Q: The target is lipoprotein LpqN from Actinomycetes: MVLATGVALSGCADDEGAERTAPVSAAASSGAAEPSTTGEPEAEPEDTWGDVADPATVPLDAELLRGVEAVSIWEGATPQVEEGLGGGELVLGPGRSLALLVSTLPEVLAPGSSQAMLRDWSRVNGVTTSKVQELEPVVVDGQEMLRARGDNGFTVYDAFFLGDDQIGIEVVVATPIDFTDAEREEAIGQVMVTLEFE

The starting minibinder is: SLLKEKKYAYRTFAKFLFFLKDDVINLIRKNNDDEEENEEIIKKVRKLFKESVEEFAEKLEDIDDIDEIKKFAKDFLEKVLEKLEKILNR

A: All structures and binding outcomes here are predictions, with no measurements behind them.

Q: What's the binding verdict on Asn26→His?

A: Unfavorable: weaker predicted binding. The binder's Asn26 hydrogen-bonds to the target's Ser97 and Arg96 backbone. Histidine yields no reliable pose, perhaps because its ring cannot reproduce the small amide's bonds.

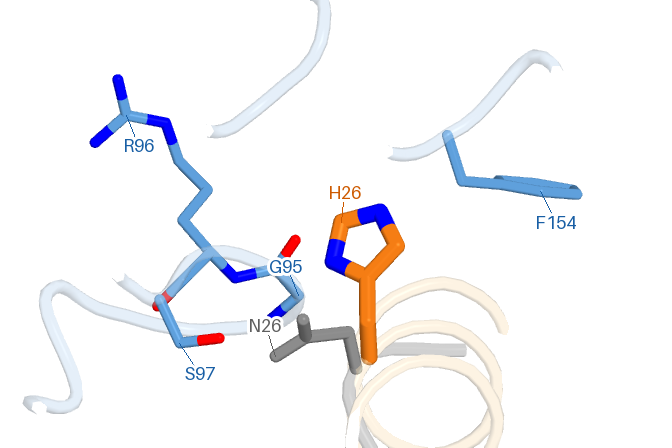
Asn26→His overlaid on the earlier pose near Gly95, Arg96 and Ser97, with the old side chain gray, the new orange and target residues blue. Throughout, dashed lines are the polar contacts of just the one model drawn; the discussion ignores those that don't recur across predictions.

Q: Would Asp23→His hurt how this binder sticks to the target?

A: Yes, it's predicted to hurt. Asp23 hydrogen-bonds to the target's Asn152, Thr155 and Tyr157, while the histidine candidate's placement is uncertain. That polar cluster probably suits a compact carboxylate.

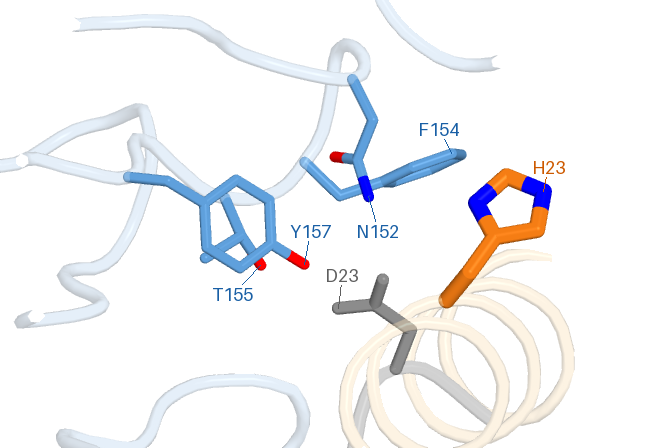
Asp23→His near the target's Asn152, Thr155 and Tyr157.

Q: Is the interaction likely to be reinforced by Lys30→Thr + Lys70→Gly?

A: No, likely undermined. Lys30 only grazes the target, while Lys70 forms a salt bridge with target Glu16. Glycine removes that charge and may loosen the third helix, but there is no dependable pose, and neither substitution can be singled out.

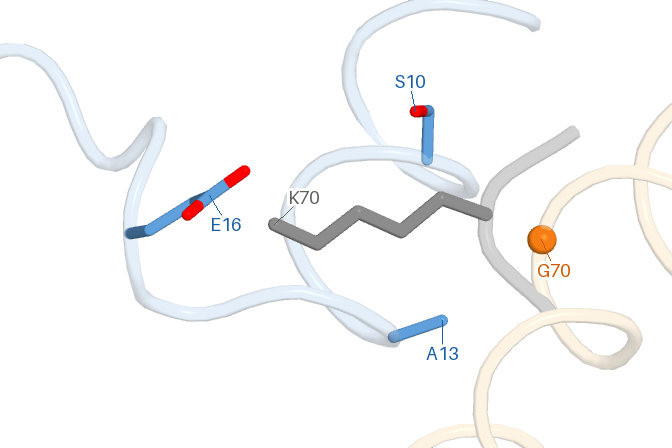
Lys70→Gly near the target's Ser10, Ala13 and Glu16.

Q: I'm tempted to drop Phe16→Lys + Ile66→Glu. Would that mean missing a better binder?

A: Yes, keep it; it's predicted to bind better and becomes the incumbent. Position 16 trades packing on target Val7 for a salt bridge with target Asp15, while neither residue at 66 makes steady contact. The binder shifts, losing contacts with the target's Leu9 and Cys12, while its Phe19 reaches Val127 and its Lys21 pairs with Glu89. The credit cannot be divided between the substitutions.

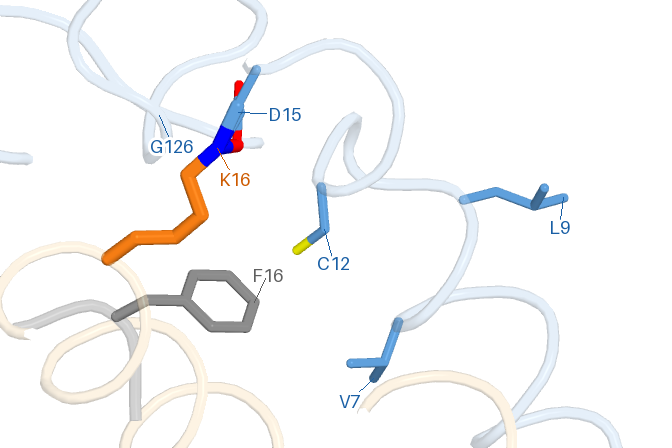
Phe16→Lys near the target's Val7, Asp15 and Gly126.

Q: Explain what Lys7→Ala does to binding.

A: It enhances predicted binding and is carried forward. Lysine hardly reaches the target's Pro106, Val108 and Leu109, whereas alanine rests against Leu109. A small nonpolar group plausibly lets the first helix settle on this hydrophobic loop, although the shifted pose costs binder Phe19 its Val127 contact.

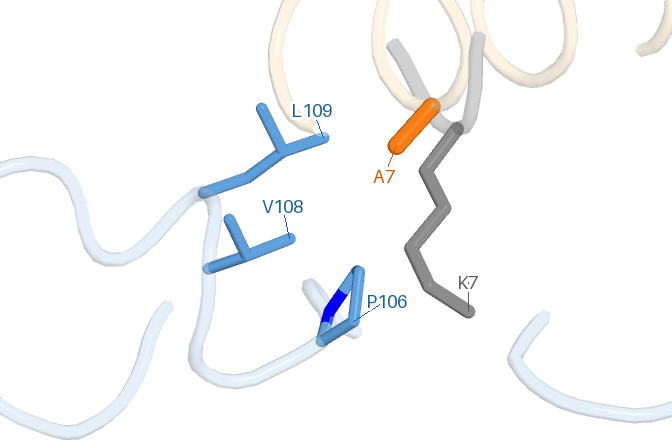
Lys7→Ala near the target's Pro106, Val108 and Leu109.

Q: What's the verdict on Asp22→Phe?

A: Favorable: stronger predicted binding, making this the incumbent. Aspartate hydrogen-bonds to target Ser97 but sits near the like-charged Glu89. Phenylalanine lies against both, plus Leu98, Ala99 and Ala174, so it probably relieves repulsion while covering the target's strands. Binder Phe19 also regains its contact with Val127.

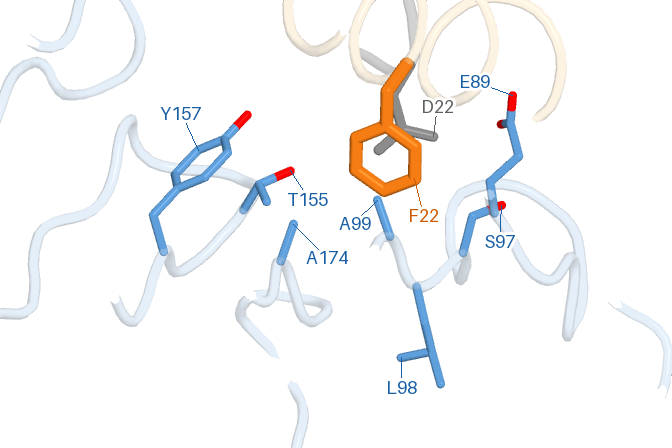
Asp22→Phe near the target's Glu89, Ser97, Leu98, Ala99 and Ala174.

Q: Would Arg11→Lys + Lys30→Ala hurt?

A: No, likely no real effect, so the incumbent stays. Lys11 keeps arginine's contact with target Leu105, adding Leu85 and hydrogen bonds to the Gly84 and Thr104 backbones. Position 30 swaps target Gly95 for Phe154, and binder Lys15 loses Leu85. Gains and losses may cancel.

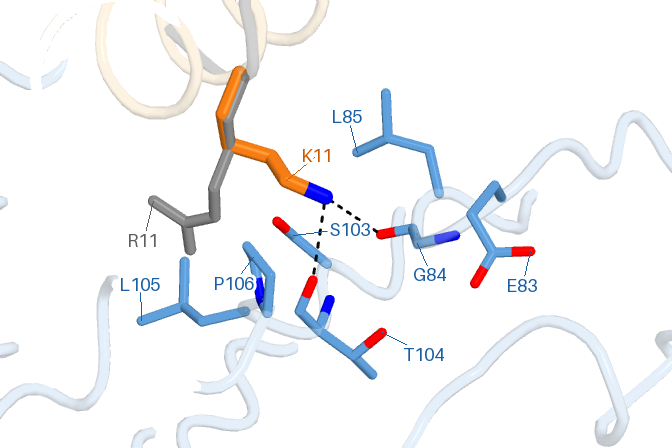
Arg11→Lys near the target's Gly84, Leu85, Thr104 and Leu105.

Q: Is the interaction likely to be reinforced by Phe22→Trp + Lys30→His?

A: No, likely severely undermined. Tryptophan keeps phenylalanine's partners and adds hydrogen bonds to target Glu89 and Ser97, while His30 touches Pro94 as well as Gly95. But the binder's Asp23 loses its bond to Thr155, and its Tyr10 the bond to Glu82. The larger ring may disturb its neighbors, though histidine could share the blame.

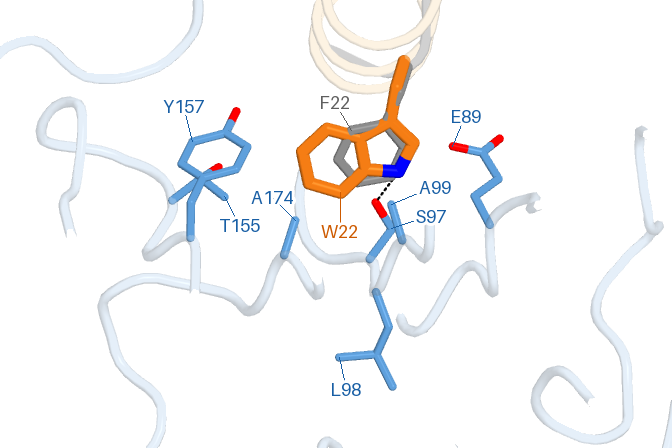
Phe22→Trp near the target's Glu89, Ser97, Thr155 and Ala174.

Q: Would dropping Phe18→Glu + Arg46→His mean missing a better binder?

A: No, drop it; predicted binding declines sharply. Phe18 covers the target's Gly88, Ala99, Leu100 and Leu101, whereas glutamate reaches only Leu85 and Leu101. Position 46, on the second helix, is at the fringe of the interface either way. A charge on this nonpolar patch is probably costly, but both substitutions may contribute.

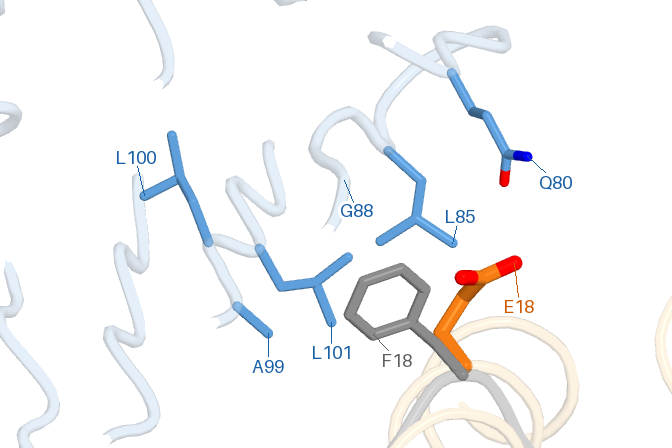
Phe18→Glu near the target's Leu85, Gly88, Ala99, Leu100 and Leu101.

Q: Explain what Lys15→His + Asp23→Phe does.

A: It greatly impairs predicted binding, leaving no trustworthy pose. Lys15 lays its chain on target Leu85 and Leu101 and pairs with Glu170; histidine is shorter and mostly uncharged. Phenylalanine cannot make Asp23's hydrogen bonds. Either change could account for the decline.

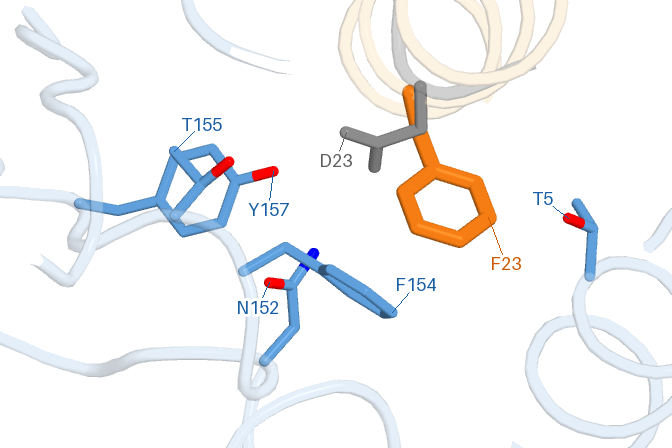
Asp23→Phe near the target's Asn152, Phe154, Thr155 and Tyr157.

Q: What's the verdict on Asp23→Leu?

A: Very unfavorable: much weaker predicted binding. Leucine only brushes target Asn152, giving up aspartate's hydrogen bonds and its packing on Phe154. Binder Asn26 also loses its bond to the Arg96 backbone. Since leucine is roughly aspartate's shape, the missing polar group is the likely cause.

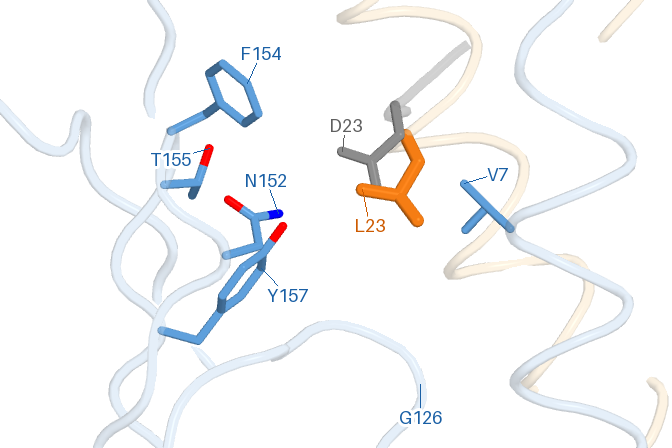
Asp23→Leu near the target's Asn152, Phe154, Thr155 and Tyr157.

Q: Would Arg46→Phe hurt?

A: Yes, it's predicted to hurt badly. Both side chains scarcely touch target Glu89, so direct contacts don't explain it. The pose shifts, and binder Asn26 loses its bond to Arg96. A positive charge near Glu89 may matter, which would also fit the histidine candidate.

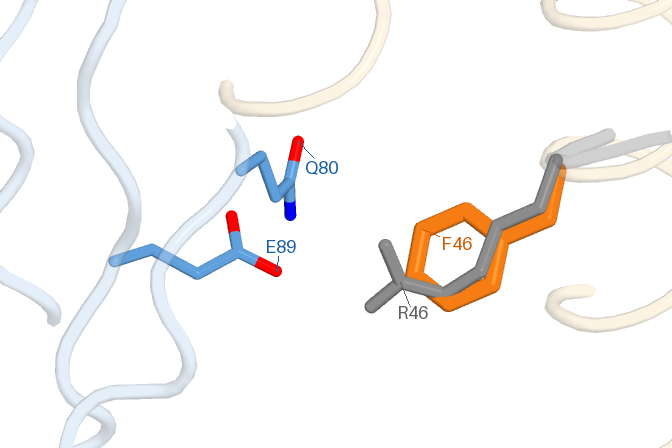
Arg46→Phe near the target's Gln80 and Glu89.

Q: Is the interaction likely to be reinforced by Lys4→His?

A: No, likely left as is, and Lys4 stays. Both residues lean on the target's Val108 and Leu109, suggesting that packing matters more than charge here.

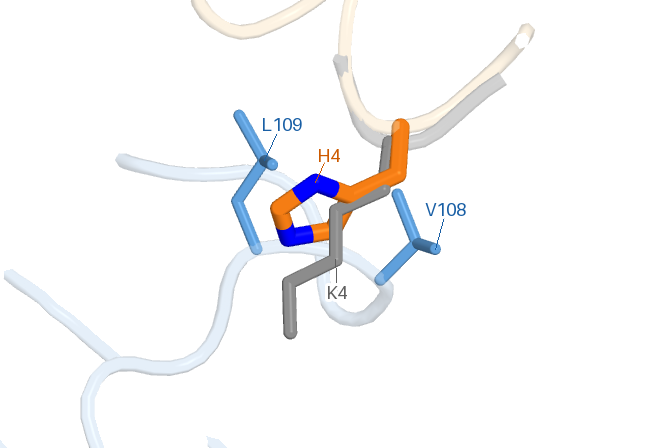
Lys4→His near the target's Val108 and Leu109.

Q: Would dropping Lys16→Glu mean missing a better binder?

A: No, it's expected to bind about the same, so the incumbent stands. Lys16 now rests on target Gly126, without its earlier salt bridge, and glutamate skims Thr5, Gly6 and Val7. Tolerating a charge reversal suggests that the earlier gain does not depend on a positive charge here.

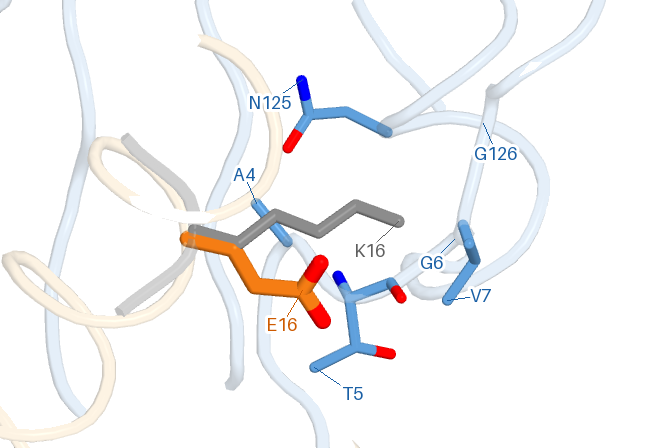
Lys16→Glu near the target's Thr5, Gly6, Val7 and Gly126.

Q: Explain what Phe18→Trp does.

A: It impairs predicted binding. Tryptophan keeps the target's Gly88, Ala99 and Leu101 but exchanges Leu100 for Gly87. The binder's Lys15 loses Leu101, and its Tyr10 the bond to Glu82, so the larger ring seems to fit less well.

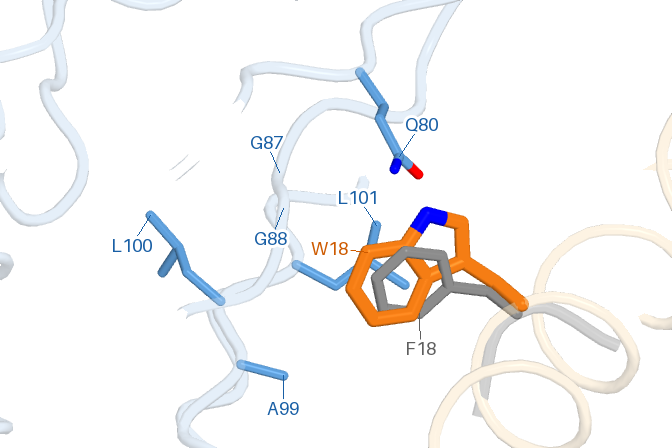
Phe18→Trp near the target's Gly87, Gly88, Ala99, Leu100 and Leu101.

Q: What's the verdict on Phe18→Leu?

A: Very unfavorable: much weaker predicted binding. Of phenylalanine's target partners, leucine retains only Leu101. Binder Arg11 gains a hydrogen bond to Ser103, but Tyr10 loses its bond to Glu82. Hydrophobicity alone seems insufficient; this patch appears to need a broad, flat ring.

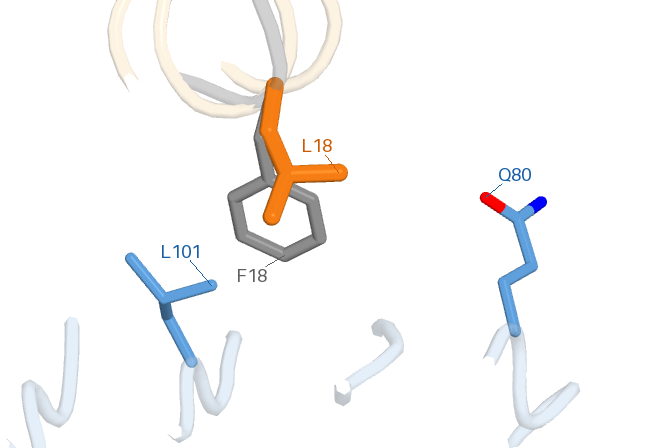
Phe18→Leu near the target's Gln80 and Leu101, with the old binder overlaid on the new pose.

Q: Which design comes out best?

A: The one carrying Lys7→Ala + Phe16→Lys + Asp22→Phe + Ile66→Glu. It has a confidently modelled interface and is predicted to bind far better than the start: SLLKEKAYAYRTFAKKLFFLKFDVINLIRKNNDDEEENEEIIKKVRKLFKESVEEFAEKLEDIDDEDEIKKFAKDFLEKVLEKLEKILNR

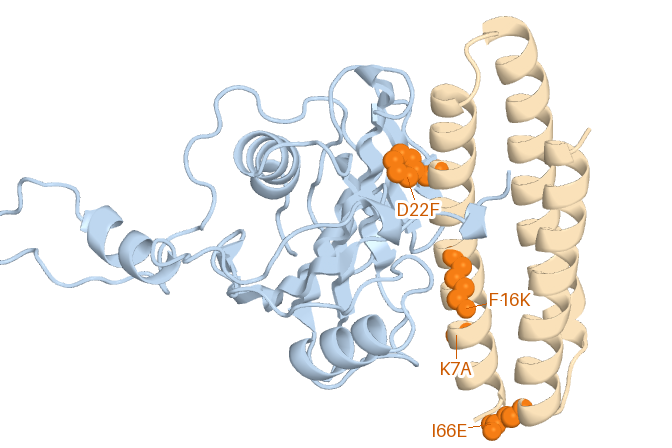
The final complex, with the target pale blue, the binder pale orange and side chains that differ from the start as orange spheres.

Q: What does this target want from a binder?

A: The predictions favor a first helix that lays phenylalanines at 18, 19 and 22 across the target's strands, around Ala99, Leu101 and Ala174. Beside them, they favor Asp23 bonding to the target's Asn152, Thr155 and Tyr157, the Asn26 amide at Arg96 and Ser97, and a small nonpolar residue at 7 against Leu109. Binder Lys15 pairs with target Glu170, though its contribution, like Phe19's, is never isolated. Arg46 is worth keeping despite its faint contact, while positions 4, 11, 16 and 30 show some tolerance.

The predictions argue against an acid at 22 beside target Glu89, a larger or smaller side chain at 18, and hydrophobic or bulky replacements for the hydrogen-bonding residues at 23 and 26.